The binder covers a patch of helices and neighboring loops on a diguanylate cyclase from Thiodiazotropha, where hydrophobic side chains lie close to charged and polar ones. It is a nanobody of 113 residues. All structures and binding effects described here come from computation, and none has been measured.

The target sequence is: MEQAIHQANRTNTAFTLIIMDVDHFKKINDELGHEIGDQVLMQLGIFLKGFLRSSDKIFRIGGEEFLILLYNTDEASSIDIAEEIRKGIEDLSLIPDRTVTVSIGVAGLSSVRDWKQWMNVCDKSLYEAKNLGRNRVVACEG

The starting nanobody is: DVQLQASGGGSVQAGGSLRLSCVASQNISRFVLIGWYRQVPGSQRERVALIFEEHKELAGSVEGRFTISRDNAKNSIYLQMNNLKPEDSAVYYCRAMRYSTYWGQGTQVTVSS

Folding the sequences together gives this model.
Amino acid sequence: MEQAIHQANRTNTAFTLIIMDVDHFKKINDELGHEIGDQVLMQLGIFLKGFLRSSDKIFRIGGEEFLILLYNTDEASSIDIAEEIRKGIEDLSLIPDRTVTVSIGVAGLSSVRDWKQWMNVCDKSLYEAKNLGRNRVVACEG
Amino acid sequence: DVQLQASGGGSVQAGGSLRLSCVASQNISRFVLIGWYRQVPGSQRERVALIFEEHKELAGSVEGRFTISRDNAKNSIYLQMNNLKPEDSAVYYCRAMRYSTYWGQGTQVTVSS
Repeated sequence: MEQAIHQANRTNTAFTLIIMDVDHFKKINDELGHEIGDQVLMQLGIFLKGFLRSSDKIFRIGGEEFLILLYNTDEASSIDIAEEIRKGIEDLSLIPDRTVTVSIGVAGLSSVRDWKQWMNVCDKSLYEAKNLGRNRVVACEG
Repeated sequence: DVQLQASGGGSVQAGGSLRLSCVASQNISRFVLIGWYRQVPGSQRERVALIFEEHKELAGSVEGRFTISRDNAKNSIYLQMNNLKPEDSAVYYCRAMRYSTYWGQGTQVTVSS
């Protein structure tokens, strides 16, 4: 994370942070068991790795949260990428007869932000996506 | 940069069969998700069949009648459609995903009573 900020400051390279959270994941575990929940998370990781470039970074930062760092990608392009991720996951049949969706927060790196500010903006966007009804992408206010 | 060429549509009577093909300009093993969708005028595209990590999923309305497959050597995705019904009439689109979504141009399937 700090290496991306230092590189952006030195070379004017665009970076974008994405936080993805599985909608209603506790309900999946409560109703279908943790084995099914773990399979959902594993398959989502496989999807993200297969969809994204090798230069992009994927981290699992909680029980049901994924952090994605898009290299050399501005916020506008990253919103489109996040929307394709959201749509692809919605179409996957990870659980028979149940649609699994995600909420996504997106934040482009400004040249003066540190990684804590960057994470906070992205997490706020994710929180707003959940408040607006989930299964959507929200970007920072700008 | 990725081209998908769909073919195999046509007119058939109810109960008939068709096989749709989609040829990719790149190795199809590189796509994380491949599939077939269909659309009638005035409606959203609906999912018909997908392949994800060798798992195949079919929409309930076509389960038992349609089969999705791929041939990596030919860079091709197939949809075998058996026991066709008038409600299967639509434009069928193939889809492939890797860092973006790519769509074929569509192929018309018309099933008459």

Residues are numbered sequentially along each chain, not by an antibody scheme. Every substitution is in the binder, and each mutant is made from the running best, initially the starting design.

The first mutant changes phenylalanine 52 to lysine in CDR2 and methionine 97 to isoleucine in CDR3. The phenylalanine rests against the target's Ile46, Phe47 and Leu92, and the methionine against its Phe51, Glu84 and Gly88. If these were the only differences from the running best, would binding remain the same?

No, it is predicted to decrease sharply, and no reliable complex emerges. Placing a charge among three hydrophobic side chains is a likely cause, though the isoleucine may contribute.

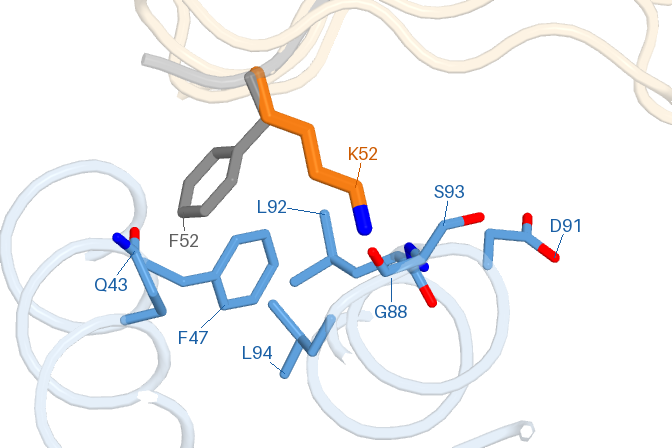
Phenylalanine 52 to lysine, overlaid on the earlier pose near the target's Phe47 and Leu92, with the old side chain gray, the new one orange and target residues blue. Dashes in these pictures mark polar contacts in a single prediction; some don't hold up in repeat predictions, and the text doesn't count them.

Glutamate 57 in CDR2 lies against the target's Ser93, and threonine 101 in CDR3 hydrogen-bonds to its Glu84. Should we expect glutamate 57 to isoleucine, with threonine 101 to phenylalanine, to leave binding intact or change it?

It is predicted to change much for the worse, leaving the binder's position uncertain. Both substitutions offer hydrophobic groups to polar partners, and either could be responsible.

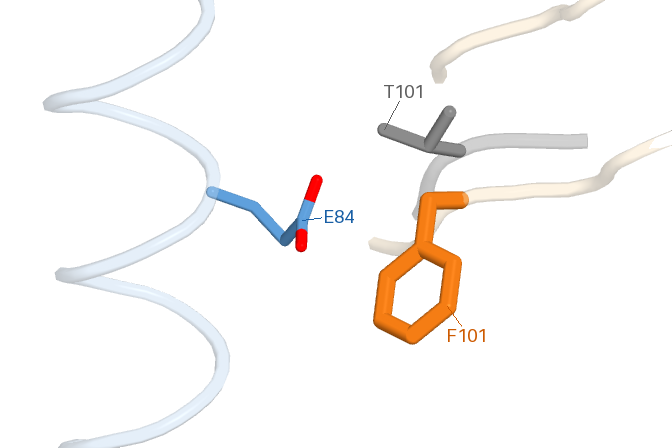
Threonine 101 to phenylalanine, beside the target's Glu84.

Tyrosine 99 in CDR3 makes a backbone-to-backbone hydrogen bond with the target's Phe51, nestles against its Leu52, Arg53 and Ile81, and also hydrogen-bonds to that arginine. After tyrosine 99 to aspartate, does the binder attach better than before?

No, it is predicted to attach far less well, with no dependable pose. Although the target's Arg53 might seem to welcome an acid, a short, charged side chain probably cannot replace the ring's packing.

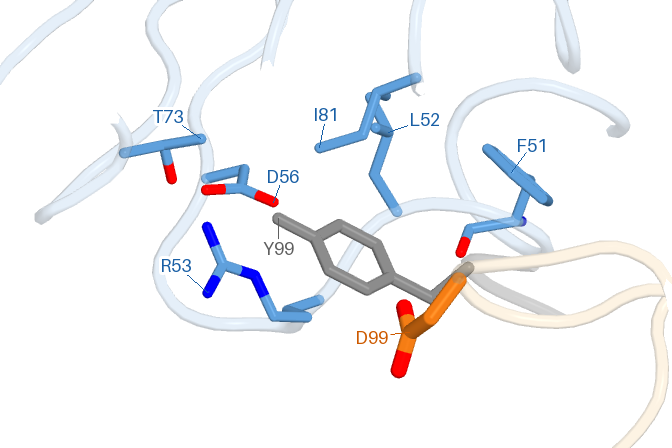
Tyrosine 99 to aspartate, near the target's Leu52, Arg53 and Ile81.

Another mutant changes the same tyrosine 99 to glutamine. Where does it stand relative to the running best?

It falls behind in predicted binding. Glutamine keeps the backbone bond to the target's Phe51 and still touches Arg53, but loses the hydrogen bond to that arginine and the packing on Leu52 and Ile81. New contacts of the binder's Arg47 with the target's Asp91, and of its Met97 with the target's Phe47, do not compensate. The site appears to favor hydrophobic bulk.

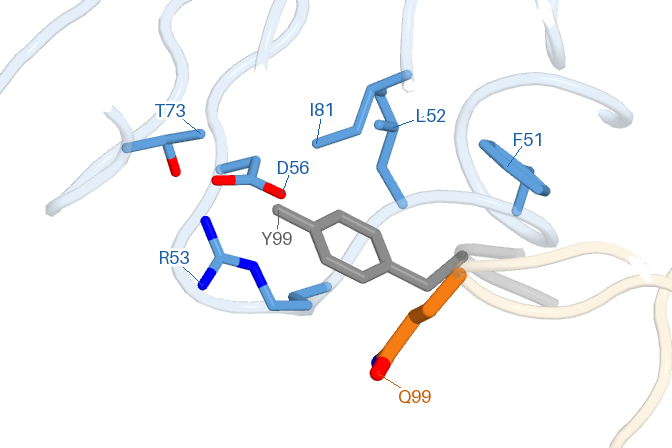
Tyrosine 99 to glutamine, with the target's Phe51, Leu52, Arg53 and Ile81.

If tyrosine 99 to proline were the only difference, at this position that pairs with the backbone of the target's Phe51, would binding remain the same?

No, the prediction is a steep decrease, and the complex cannot be modelled with confidence. Proline lacks an amide hydrogen and constrains the loop, so it may disrupt the backbone pairing while also filling less space.

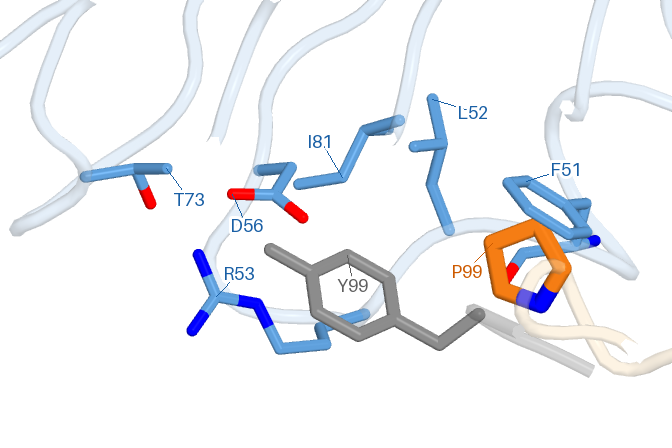
Tyrosine 99 to proline, overlaid on the earlier pose near the target's Phe51, Leu52 and Arg53.

Threonine 101 to serine removes a methyl group from the residue that hydrogen-bonds to the target's Glu84. Should we expect this to leave binding intact or change it?

It changes predicted binding for the better, and this mutant becomes the running best. Serine keeps the hydrogen bond, while the binder's Arg95, already paired with the target's Asp91, gains a salt bridge to Glu84. The smaller side chain may give these charged groups room to meet.

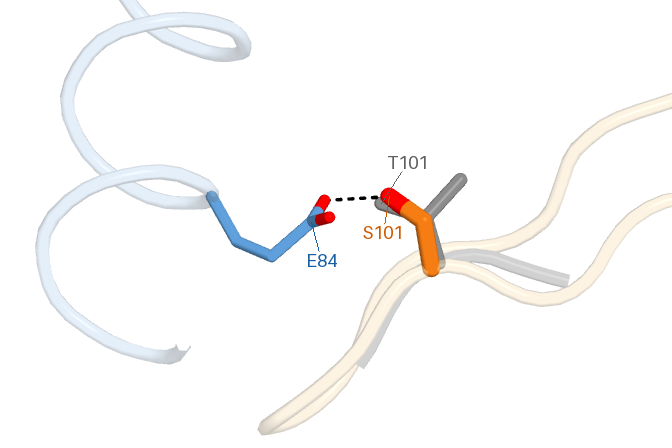
Threonine 101 to serine, next to the target's Glu84.

Histidine 55 in CDR2 has no lasting contact with the target, whereas methionine 97 now touches the target's Phe47, Phe51, Glu84 and Gly88. After histidine 55 to arginine and methionine 97 to leucine, does the binder attach better?

Yes, it is predicted to, and both substitutions are carried forward. The long arginine reaches the target's Gln43 and forms a hydrogen bond, while leucine confines its packing to the two phenylalanines. The binder's Arg47 also settles against the target's Asp91. The added bond or a neater hydrophobic fit could explain the gain.

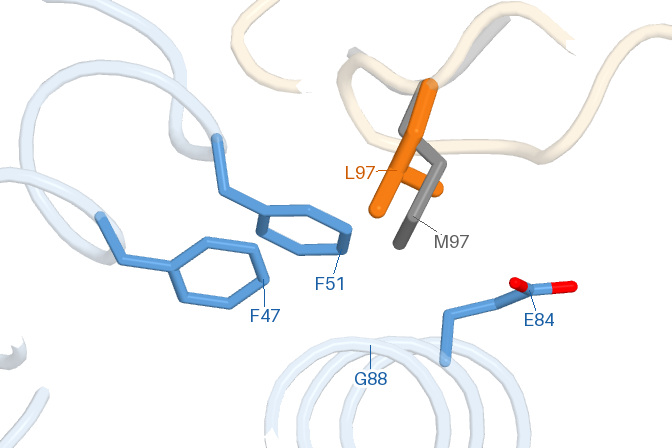
Methionine 97 to leucine, among the target's Phe47, Phe51, Glu84 and Gly88.

Leucine 50 in CDR2 leans on the target's Asp91, and arginine 55 bonds to its Gln43. Where does a mutant with leucine 50 to phenylalanine and arginine 55 to lysine stand relative to the running best?

Its predicted binding is weaker. The ring lies against the target's Leu92 and Ser93 instead, and lysine only grazes Gln43. The binder's framework residues Tyr37 and Arg47 stop packing on the target's Asp91, and its Arg95 loses the bridge to Glu84. The bulky ring may disturb this network, although the lost bond to Gln43 could matter too.

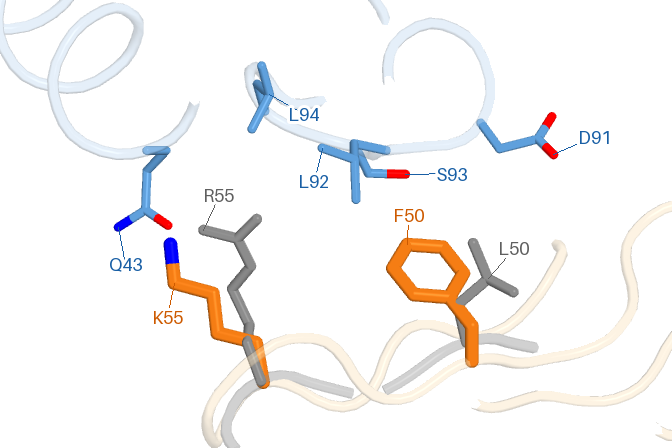
Leucine 50 to phenylalanine and arginine 55 to lysine, with the target's Gln43, Asp91, Leu92 and Ser93.

Arginine 55 and serine 101 hydrogen-bond to the target's Gln43 and Glu84, respectively. If arginine 55 to asparagine and serine 101 to isoleucine were the only differences, would binding remain the same?

No, it is expected to drop greatly, and no trustworthy pose is found. Asparagine may be too short to reach its partner, and isoleucine has no hydroxyl to offer the glutamate.

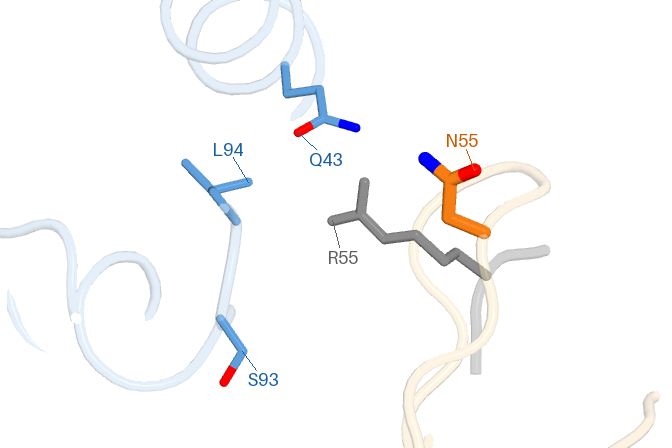
Arginine 55 to asparagine, near the target's Gln43, Ser93 and Leu94.

Arginine 30 in CDR1 just brushes the target's Gly50, and leucine 97 sits against its Phe47 and Phe51. Should we expect arginine 30 to serine, with leucine 97 to alanine, to leave binding intact or change it?

The predicted change is for the worse. Serine makes no steady contact, and alanine reaches only the target's Phe51. The binder's Arg55 gains a hydrogen bond to the backbone of the target's Leu92, but its Glu57 stops packing on Ser93. Lost hydrophobic filling at position 97 is a plausible cause, though it is not tested alone.

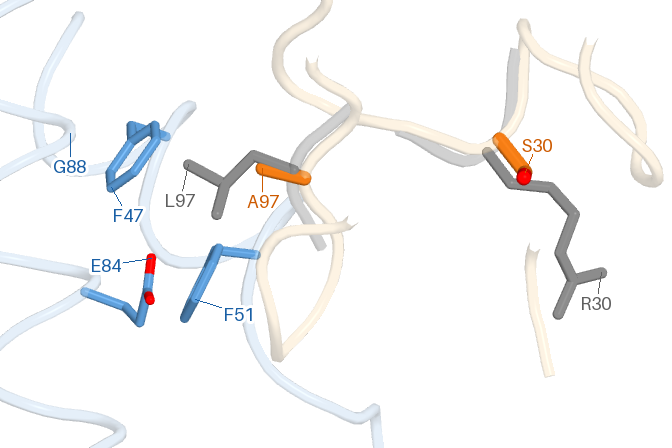
Leucine 97 to alanine and arginine 30 to serine, with the target's Phe47 and Phe51.

Leucine 33 in CDR1 touches the target's Leu92, while tyrosine 99 retains its contacts with the target's Phe51, Leu52, Arg53 and Ile81. After leucine 33 to isoleucine and tyrosine 99 to leucine, does the binder attach better?

Yes, the modelled attachment is better, making this the running best. Isoleucine touches the target's Phe47 as well as Leu92. Leucine preserves the tyrosine's backbone bond and packing, giving up only the hydrogen bond to Arg53, which therefore seems dispensable. The binder's Leu50 and Glu57 also gain contact with the target's Leu92, and the glutamate adds a hydrogen bond to Ser93. The fit appears closer, but neither substitution can be credited alone.

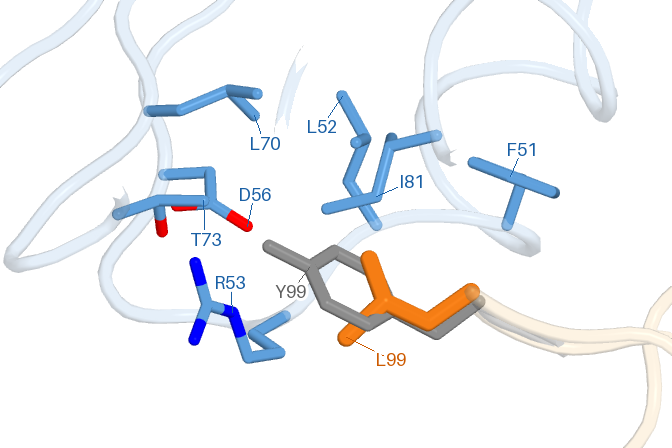
Tyrosine 99 to leucine, among the target's Phe51, Leu52, Arg53 and Ile81.

Leucine 50 now rests on the target's Asp91 and Leu92, and leucine 97 on its Phe47 and Phe51. Where does leucine 50 to alanine, combined with leucine 97 to methionine, stand relative to the running best?

It is far behind in predicted binding. Methionine keeps both phenylalanine contacts and again reaches the target's Glu84 and Gly88, but alanine makes no stable contact. The binder's Glu57 also loses its packing on the target's Leu92 and its hydrogen bonds to Ser93. Leucine 50 may help seat CDR2 against this loop, though reverting to methionine could add to the cost.

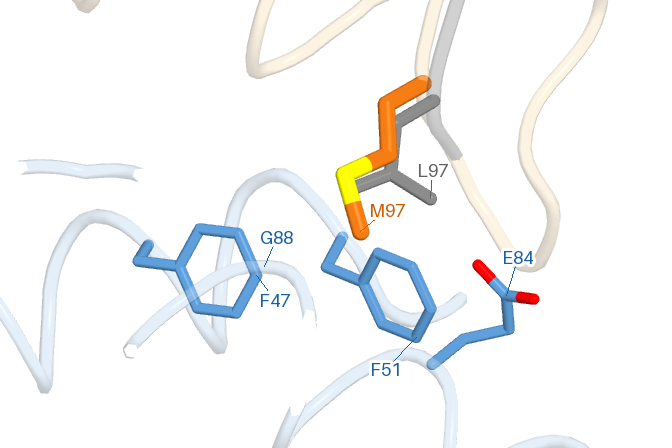
Leucine 97 to methionine, beside the target's Phe47, Phe51, Glu84 and Gly88.

Alongside leucine 50, glutamate 57 lies against the target's Leu92 and Ser93, hydrogen-bonding to the serine's backbone and side chain. If leucine 50 to proline and glutamate 57 to aspartate were the only differences, would binding remain the same?

No, computed binding decreases greatly. Proline has no steady contact with the target, and aspartate retains only the bond to the backbone of Ser93, to which the binder's Arg55 now bonds as well. Both replacements probably lack reach, and proline may also distort its strand.

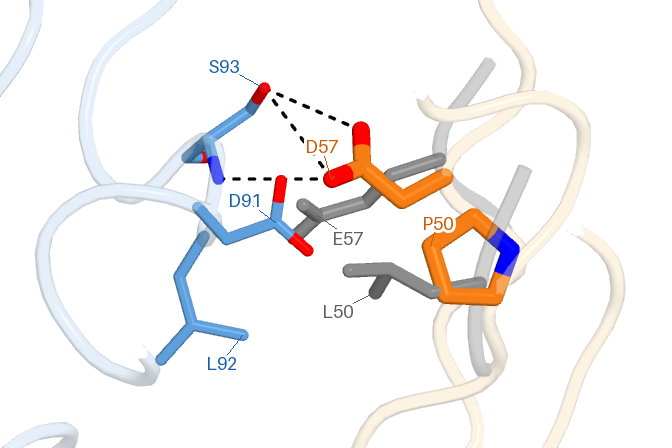
Glutamate 57 to aspartate and leucine 50 to proline, facing the target's Asp91, Leu92 and Ser93.

Arginine 55 and glutamate 57 supply hydrogen bonds to the target's Gln43 and Ser93. Should we expect arginine 55 to phenylalanine, with glutamate 57 to tyrosine, to leave binding intact or change it?

It is predicted to become much worse. Phenylalanine finds no lasting partner, tyrosine merely lies against the target's Ser93, and the binder's Leu50 loses touch with the target's Leu92. Rigid rings seem to be poor substitutes for flexible polar side chains here.

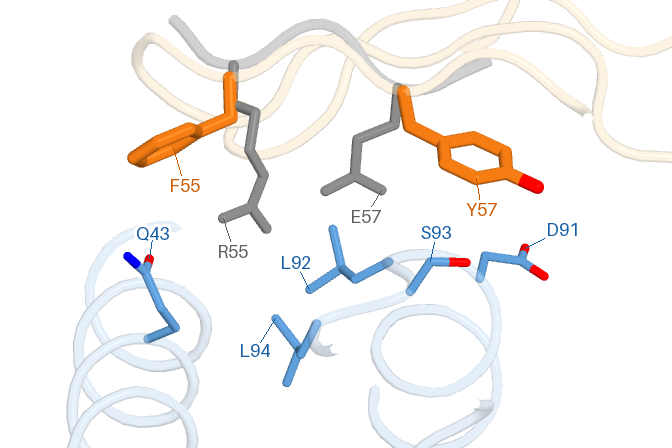
Glutamate 57 to tyrosine and arginine 55 to phenylalanine, with the target's Gln43, Leu92 and Ser93.

Phenylalanine 52 covers the target's Ile46, Phe47 and Leu92, and arginine 55 bonds to its Gln43. After phenylalanine 52 to leucine and arginine 55 to asparagine, does the binder attach better?

No, it is predicted to attach far less well, without a convincing pose. Leucine may be too small to span the patch, but asparagine 55 appears in another mutant with no reliable pose and could share the responsibility.

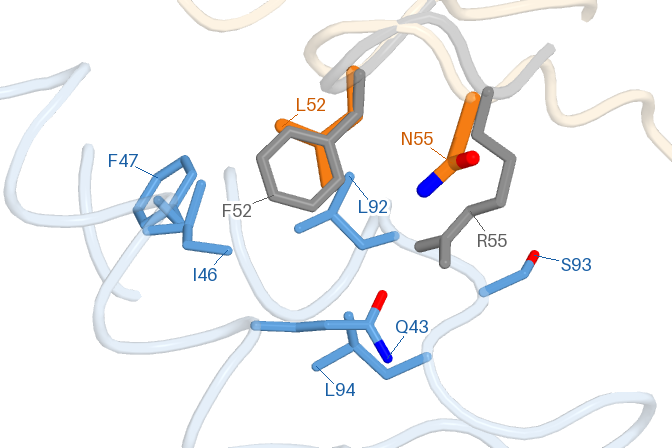
Phenylalanine 52 to leucine and arginine 55 to asparagine, overlaid on the earlier pose near the target's Gln43, Ile46, Phe47 and Leu92.

The best design overall carries leucine 33 to isoleucine, histidine 55 to arginine, methionine 97 to leucine, tyrosine 99 to leucine and threonine 101 to serine. Its predicted binding is far better than that of the start, and its interface is modelled with confidence.

Its sequence is: DVQLQASGGGSVQAGGSLRLSCVASQNISRFVIIGWYRQVPGSQRERVALIFEERKELAGSVEGRFTISRDNAKNSIYLQMNNLKPEDSAVYYCRALRLSSYWGQGTQVTVSS

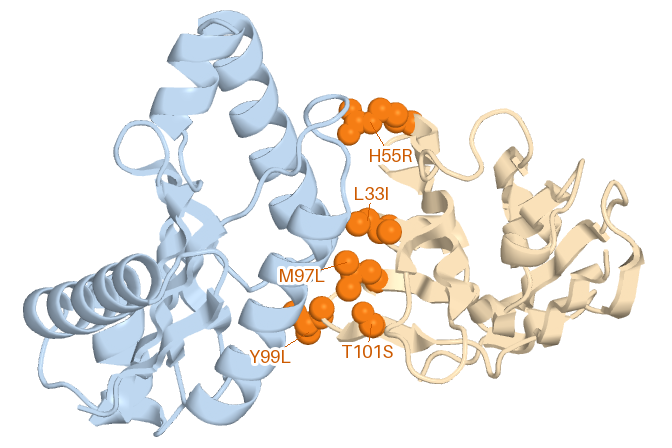
The final complex, with the target pale blue, the binder pale orange and the side chains that differ from the start as orange spheres.

For this target, the predictions favor well-fitted hydrophobic side chains in the middle of the interface. The binder's Val32, Ile33, Phe52 and Leu97 together cover the target's Ile46, Phe47, Phe51 and Leu92, while its Leu50 rests on Asp91 and Leu92. Binder position 99 suits a sizeable hydrophobic residue, leucine or tyrosine, that fills the space by the target's Leu52 and Ile81 and keeps the backbone bond to Phe51.

Around this core, they favor polar groups of suitable length. The binder's Arg55 reaches the target's Gln43, and its Glu57 holds Ser93. Its Tyr37, Arg47 and Arg95 engage the target's Asp91, and a small hydroxyl side chain at 101 joins Arg95 at the target's Glu84.

The clearest things to avoid are aspartate, glutamine and proline at binder position 99. Evidence from paired substitutions, which is less certain, also argues against replacing Phe52 or Leu50, shrinking position 97 to alanine, shortening the side chains at 55 and 57, and putting bulky hydrophobic groups at 55, 57 or 101.